# Editing an antibody Fv against a tautomerase-like protein

The target is a bacterial 4-oxalocrotonate tautomerase-like domain-containing protein.

Target sequence: MPLMYVNYPEDTFTQEAIDKLAMQLTNFGEDAEKIPKTPYLFSTTWVYFRPYPKELVFHGGKSGGRNVISLEVNVFEGGLDYAAKKEFYKKATDAIAEATGMPKDKRRPVYILFRDVPDINWGFFGNIIAINDLLVASEDEEPI

Starting Fv, numbered sequentially along each chain: VH: QVQLQESGPGLVKPSETLSLTCTVSGFSINIAALHWVRQAPGKGLEWLGVILSSGKTAYNTPFTSRLTISVDTSKNQFSLKLSSVTAADTAVYYCARSRFTYFDHWGQGTLVTVSS VL: EIVLTQSPDFQSVTPKEKVTITCRASQSISTFLHWYQQKPDQSPKLLIKHASELASGIPSRFSGSGSGTDFTLTINSLEAEDAATYYCQQWYKPPVTFGQGTKLEIK

Structure prediction before any mutation:
Amino acid sequence: MPLMYVNYPEDTFTQEAIDKLAMQLTNFGEDAEKIPKTPYLFSTTWVYFRPYPKELVFHGGKSGGRNVISLEVNVFEGGLDYAAKKEFYKKATDAIAEATGMPKDKRRPVYILFRDVPDINWGFFGNIIAINDLLVASEDEEPI
Amino acid sequence: QVQLQESGPGLVKPSETLSLTCTVSGFSINIAALHWVRQAPGKGLEWLGVILSSGKTAYNTPFTSRLTISVDTSKNQFSLKLSSVTAADTAVYYCARSRFTYFDHWGQGTLVTVSS
Amino acid sequence: EIVLTQSPDFQSVTPKEKVTITCRASQSISTFLHWYQQKPDQSPKLLIKHASELASGIPSRFSGSGSGTDFTLTINSLEAEDAATYYCQQWYKPPVTFGQGTKLEIK
Repeated sequence: MPLMYVNYPEDTFTQEAIDKLAMQLTNFGEDAEKIPKTPYLFSTTWVYFRPYPKELVFHGGKSGGRNVISLEVNVFEGGLDYAAKKEFYKKATDAIAEATGMPKDKRRPVYILFRDVPDINWGFFGNIIAINDLLVASEDEEPI
Repeated sequence: QVQLQESGPGLVKPSETLSLTCTVSGFSINIAALHWVRQAPGKGLEWLGVILSSGKTAYNTPFTSRLTISVDTSKNQFSLKLSSVTAADTAVYYCARSRFTYFDHWGQGTLVTVSS
Repeated sequence: EIVLTQSPDFQSVTPKEKVTITCRASQSISTFLHWYQQKPDQSPKLLIKHASELASGIPSRFSGSGSGTDFTLTINSLEAEDAATYYCQQWYKPPVTFGQGTKLEIK
């Protein structure tokens, strides 16, 4: 169920790298929330890749569009504990760094931010749907 | 702070309907999955059923013909009705809230005795 | 229906000892196994969620482990206040089921 946004300078990833990373992030997010990986629940994890023009990516006050990447992760409040988030940070950072093709001996400038979102702040398909309703529906629902 | 409180008659005659109410506070009943669980004297916990935020219900198999769980959102209450009771239905009845697949809050419980 | 079988049914234990309680599921439930403590004349209280995650406000002497079908609740250095009945619970698949309970008493 995580909703994810990958923010990156344009041309950081090949399409093949994006496809692989999207699947990896989906699995890492589902594992971290400890929800069953039914076809329906798997399809409720969305990942958006948001490329920025290099001139619009700044670090240290300087533009140039280098390898600074951020991942925003929205999850149901109460689903992840300290250990789950720590493991996710490691796995997701490793996967993003590999997808950029950078050497393993270089700094990995990747920020990951979790937002723990209360149930009432989620609008699903035009309604407030609690986490238990999604979990109960998962056995028989078609994937999105 | 999340609270659940059971209320209702402590004595019910055989063949009649057991009726209980759970009043909730500290959260919106519209976004919760709410359960009834009972415990016969000296016995273990037995799940009766759930009402989901969608209004859908699911009941444990032995109770599907006798059990009704309903909600009154204007009063922040949900209720249990169990028809055709016998002495076997004597128990402490708990209301409880679930998050994900576990129960995070329980009411204090109310004893219901089925006796002539 | 998923049956949860606890062992032992009853155990008399000495303070400061290590206590282990097991729960076995009739089929795999991944890590969707939760533990509750119920003291006499009280409602159940959540101890462990998702097999190993300590619930808020629970002392660190409690821990849980396992996945699939075999799960363990451990109390390191038992205290007198830990005298209670302990239940495992699943809702991996409907219906919700509980283990039969394990009663701990202090010698």

All structures and binding changes described here are computed predictions, unconfirmed by measurement.

Round 1. Predicted binding by the VH S53→Y + VH T101→I + VL E53→D variant trails that of the starting Fv. Neither can be placed reliably on the target, so contacts cannot explain the difference. The starting Fv remains the working design.

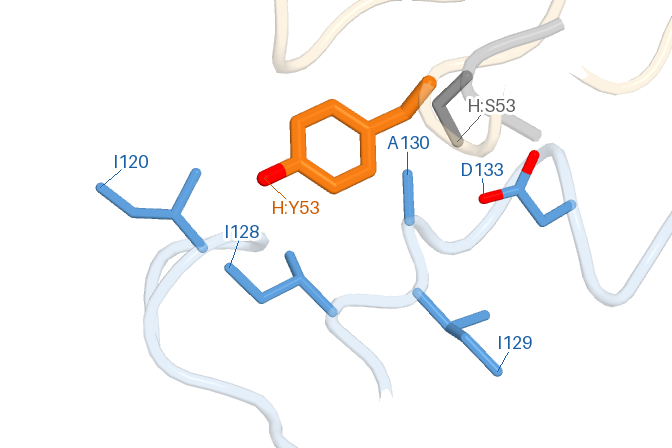
VH S53→Y, with the old side chain gray and the new one orange, is shown with target I120, I128, I129 and D133 in blue. The close-ups each come from a single predicted structure, whose polar contacts are dashed; some don't hold up in repeat predictions, and the text doesn't count them.

Round 2. After VH L52→N + VH F100→K, predicted binding is far better than that of the working design. The Fv now settles into a defined position. VH N52 hydrogen-bonds to the backbone of target D133 and rests against that residue and target V136. VH K100 hydrogen-bonds to the backbones of target E33 and G79, while its own backbone bonds to target N132. Leucine and phenylalanine side chains cannot donate hydrogen bonds, so the new donors plausibly anchor the Fv, though their contributions cannot be separated. Both edits are kept.

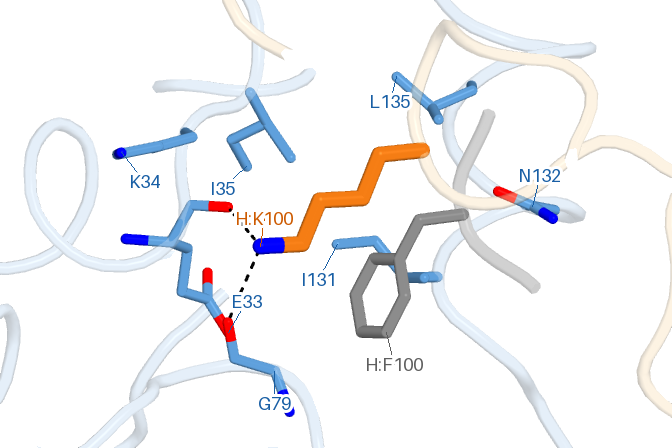
VH F100→K is shown with target E33, G79 and N132.

Round 3. For VH K56→L + VL H50→Q + VL W91→F, the modelled interface is likely far worse than the working design's. Beforehand, VH K56 forms salt bridges with target D140 and E141, VL H50 lies against target K34, and VL W91 meets target V136. The variant has no dependable placement. Lost charge pairing and a smaller aromatic ring could both contribute. The edits are dropped.

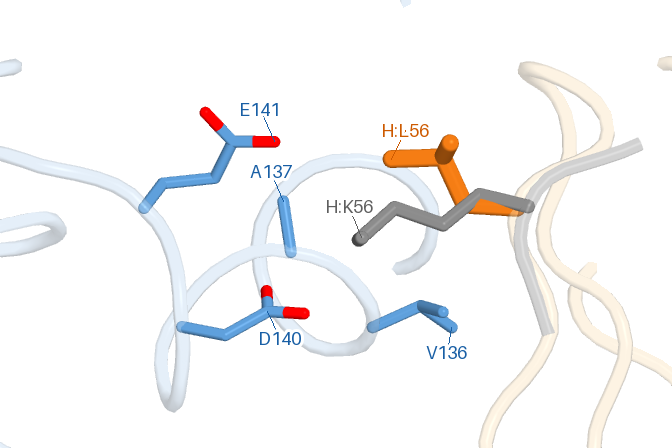
VH K56→L is overlaid on the earlier design's pose beside target V136, A137, D140 and E141.

Round 4. VH A33→V + VH S54→I + VH A58→N leaves the predicted hold on the target tighter than the working design's. VH V33 keeps alanine's contact with target N132 and also reaches target D133. VH I54 lies against target N127 and I129, where serine had no lasting partner. VH position 58 makes no stable contact either way. Added nonpolar packing probably explains the gain, and all three edits carry forward.

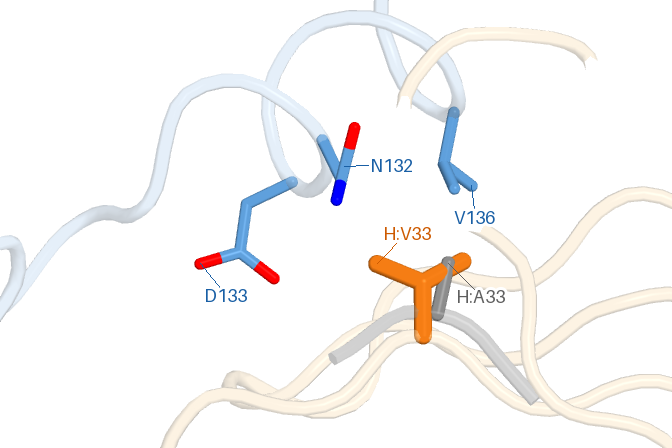
VH A33→V is shown with target N132, D133 and V136.

Round 5. Predicted binding by the VH S98→E + VL F32→S variant falls far behind that of the working design. VL F32 had covered target K34, I35 and P36, while VH S98 only grazed target N132. The variant's position is uncertain. Serine removes a broad aromatic surface, and glutamate may add unwelcome bulk and charge. Neither edit is kept.

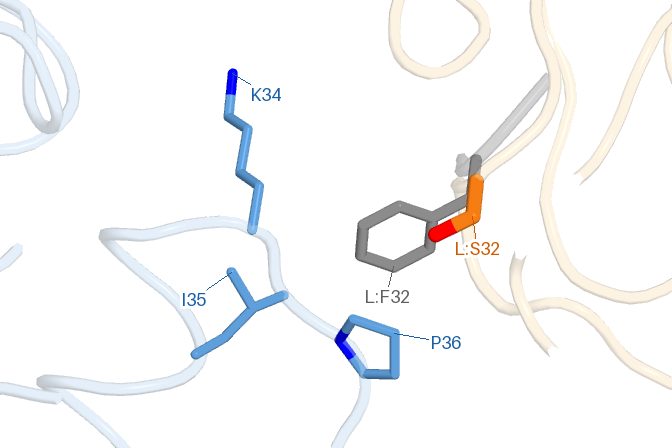
VL F32→S is shown with target K34, I35 and P36.

Round 6. After VH I54→T + VH K100→H + VL Y92→M, computed binding is worse than that of the working design. VH T54 loses target N127 and only brushes target I129. VH H100 retains the bonds to target E33 and N132 but loses target G79, perhaps because histidine lacks lysine's reach. VL M92 meets target P36 as tyrosine did, and VL K93 gains contact with target E139. The working design stands.

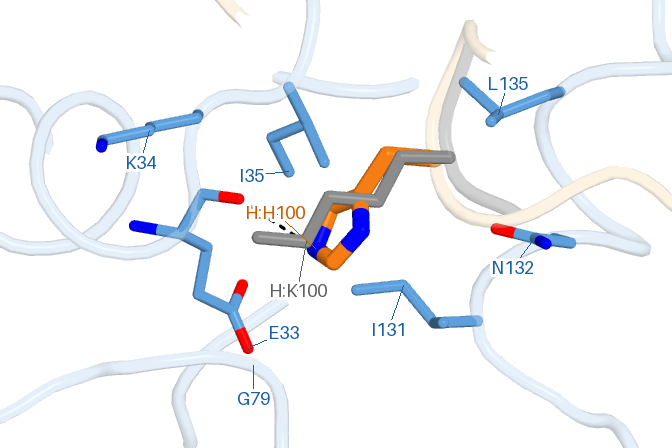
VH K100→H is shown with target E33, G79 and N132.

Round 7. For VH S53→T + VH K100→S, the predicted interface is likely much poorer than the working design's. VH S53 had bonded to target D133 through both backbone and side chain, and threonine's extra methyl may crowd that arrangement. Serine at VH 100 is probably too short to bridge target E33 and G79. With no reliable structure for the variant, both explanations are tentative. The edits are discarded.

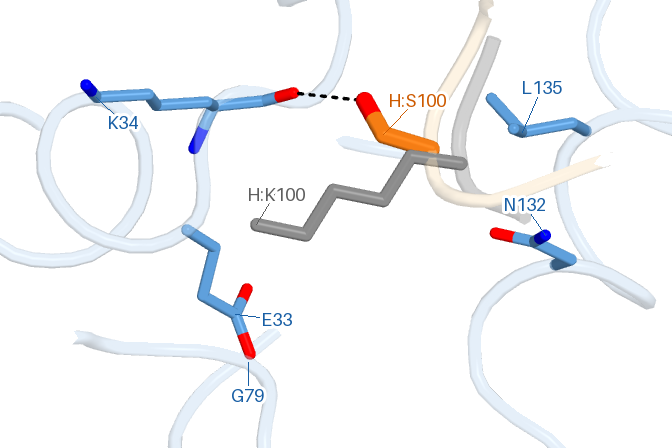
VH K100→S is shown with target E33, G79 and N132.

Round 8. VH N58→H + VH K100→I + VL Y92→L leaves the modelled hold far looser than the working design's. VH H58 gains hydrogen bonds to target V136 and E139, and VL L92 still meets target P36. However, VH I100 trades the bonds to target E33 and G79 for packing against target L135. VH N52 also loses its bond to target D133, and VH I54 leaves target N127 and I129. The new contacts apparently cannot repay these losses, and the edits are dropped.

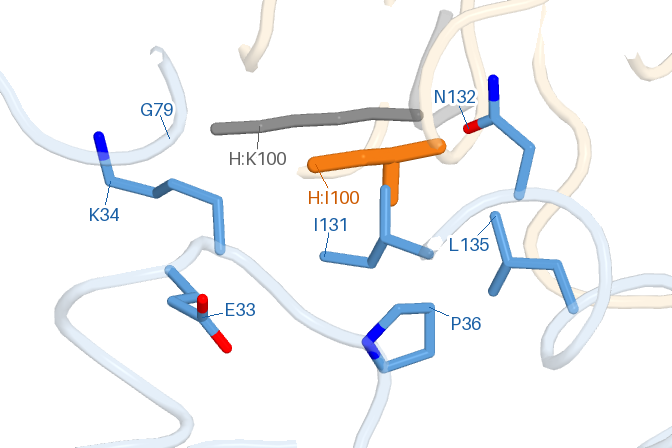
VH K100→I is shown with target E33, G79, N132 and L135.

Round 9. Predicted binding by the VH S53→Q + VL F32→I variant trails the working design's by a wide margin. VH Q53 keeps a side-chain bond to target D133 and reaches the backbone of target I128, but its own backbone bond is gone. VL I32 touches the same residues as phenylalanine. Elsewhere, VH I54 loses target N127 and I129, and VH T101 loses target P36, suggesting that the edits shift how the Fv sits. Neither is retained.

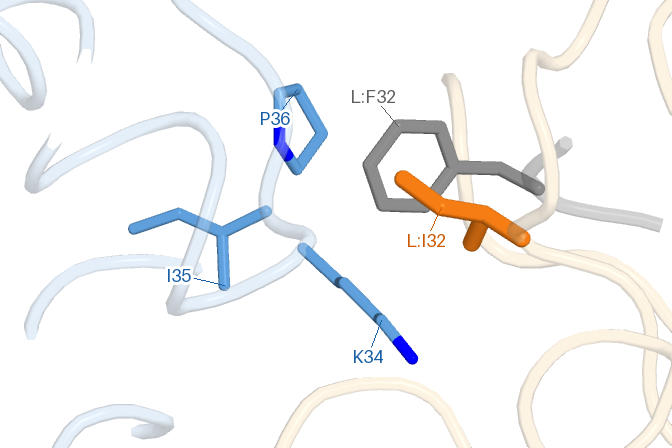
VL F32→I is shown with target K34, I35 and P36.

Round 10. After VH V33→M + VL W91→L, binding is expected to be far worse than the working design's. VH V33 had fitted against target N132 and D133, and VL W91 against target L135 and V136. No trustworthy placement remains. Methionine may be too long for its space, and leucine too small to replace tryptophan. The working design is unchanged.

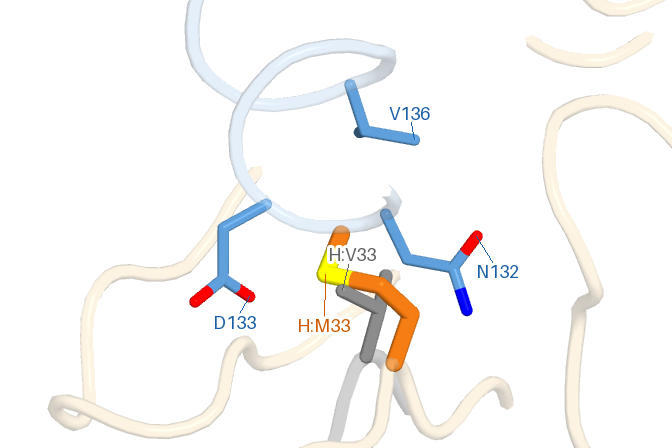
VH V33→M is shown with target N132, D133 and V136.

Round 11. For VH I31→T + VH N52→S + VL F32→H, the computed interface is likely worse than the working design's. VH position 31 switches from target I120 to target D119, and VL H32 preserves the contacts with target K34, I35 and P36. VH S52 still packs but loses the bond to the backbone of target D133, and VH I54 loses target N127. These losses may outweigh new packing of VH V33 against target V136 and VH K100 against target I35. The edits are set aside.

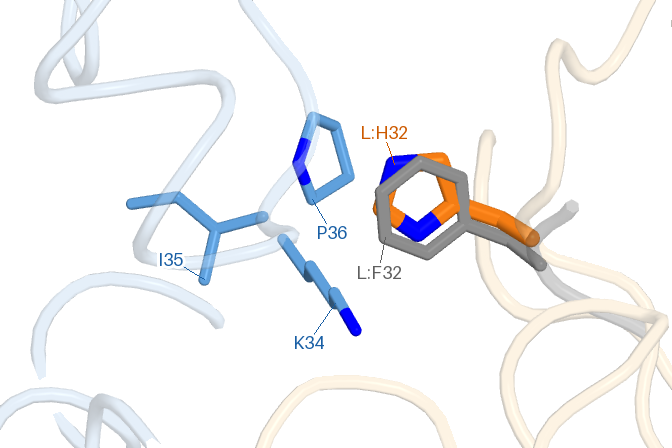
VL F32→H is shown with target K34, I35 and P36.

Round 12. VH R99→Y + VL P94→L tightens the predicted hold relative to the working design. VH R99 only skimmed target D119 and N132, whereas tyrosine hydrogen-bonds to the backbone of target G78. VL L94 touches target E139 less than proline did, and VH I31 loses target I120. The new bond is the most visible explanation, although the tyrosine is not tested alone. Both edits carry forward.

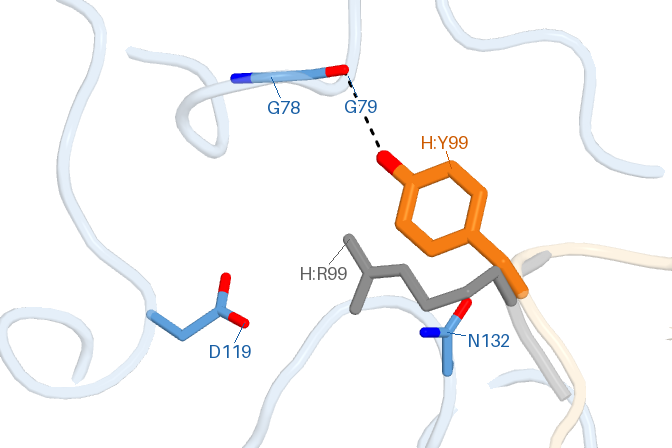
VH R99→Y is shown with target G78, G79, D119 and N132.

Round 13. Modelled binding by the VH N52→W + VL K93→H variant falls short of the working design's. VH W52 spreads across target N132, D133, L135 and V136, VL H93 hydrogen-bonds to target E139, and further contacts appear elsewhere. Yet asparagine's bond to target D133 disappears, VH V50 loses target V136, and VH I54 loses target I129. Broader packing seems a poor substitute for a precise polar fit. The edits are dropped.

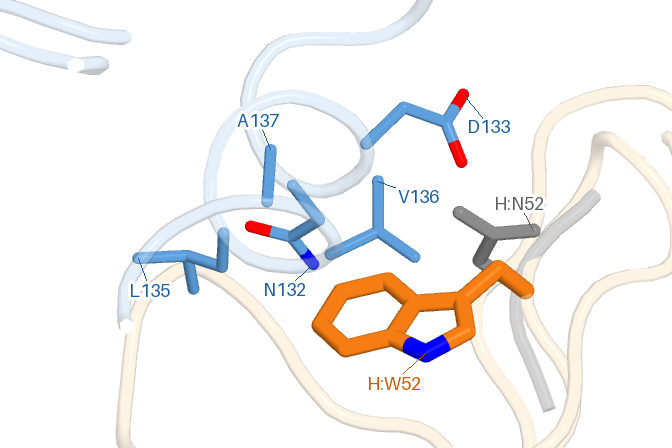
VH N52→W is shown with target N132, D133, L135 and V136.

Round 14. After VH V50→M + VH N52→H + VH K56→W, predicted binding is much worse than that of the working design. All three original residues touched target V136, VH K56 only lightly, and VH N52 bonded to target D133. The variant cannot be positioned with confidence, possibly because three larger side chains crowd one patch. None is kept.

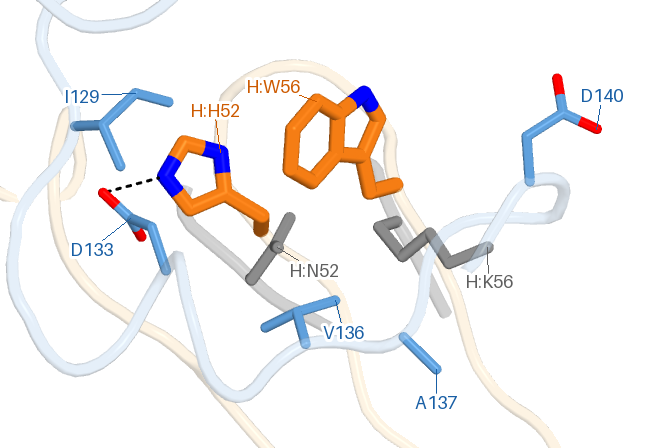
VH N52→H + VH K56→W is shown with target D133, V136, A137 and D140.

Round 15. For VL I29→V + VL S30→D + VL T31→I, the predicted interface is likely better than the working design's. None of the original residues made a persistent contact, and VL V29 and D30 still make none. VL I31 now leans on target K34, plausibly using the nonpolar stretch of that lysine, though indirect effects from its neighbours cannot be excluded. All three edits are kept.

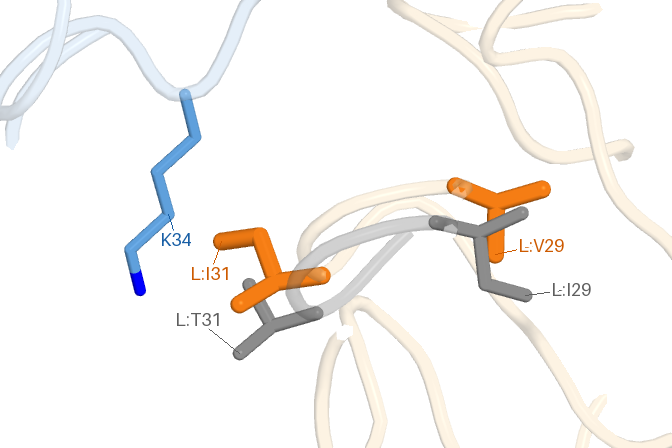
VL T31→I + VL I29→V is shown with target K34.

The best design overall combines the edits of rounds 2, 4, 12 and 15. It is predicted to bind far better than the starting Fv, with moderate confidence in the modelled interface.

Final sequence: VH: QVQLQESGPGLVKPSETLSLTCTVSGFSINIAVLHWVRQAPGKGLEWLGVINSIGKTNYNTPFTSRLTISVDTSKNQFSLKLSSVTAADTAVYYCARSYKTYFDHWGQGTLVTVSS VL: EIVLTQSPDFQSVTPKEKVTITCRASQSVDIFLHWYQQKPDQSPKLLIKHASELASGIPSRFSGSGSGTDFTLTINSLEAEDAATYYCQQWYKLPVTFGQGTKLEIK

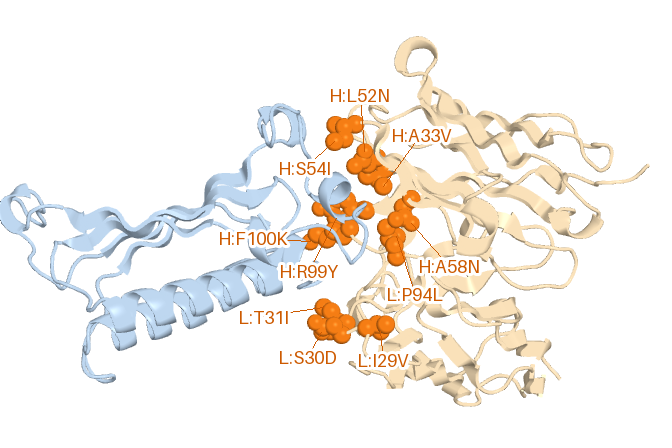
The whole final complex shows the target in pale blue and the Fv in pale orange, with side chains that differ from the start as orange spheres.

Against this target, the predictions favor side chains that hydrogen-bond to exposed backbone: lysine at VH 100 for target E33 and G79, asparagine at VH 52 for target D133, and tyrosine at VH 99 for target G78. A small serine at VH 53 adds further bonds to target D133.

Around these anchors, they favor compact nonpolar residues: VH V33 against target N132, VH V50 against target V136, and VH I54 against target N127 and I129. Aromatic VL F32 covers target K34 to P36, flanked by VL I31, H50 and Y92, while VL W91 and L94 meet target L135 and V136. Complementary charges complete the interface, pairing VH K56 with target E141, VL K93 with target E139, and VL E53 with target K34.

The predictions disfavor shorter side chains at VH 100, replacing VH N52, enlarging VH V33, V50 or S53, removing the charge at VH 56, and shrinking VL F32 or W91. Because every round combines edits, these preferences are inferences, best supported at VH 52, VH 100 and VL 32, where several different replacements point the same way.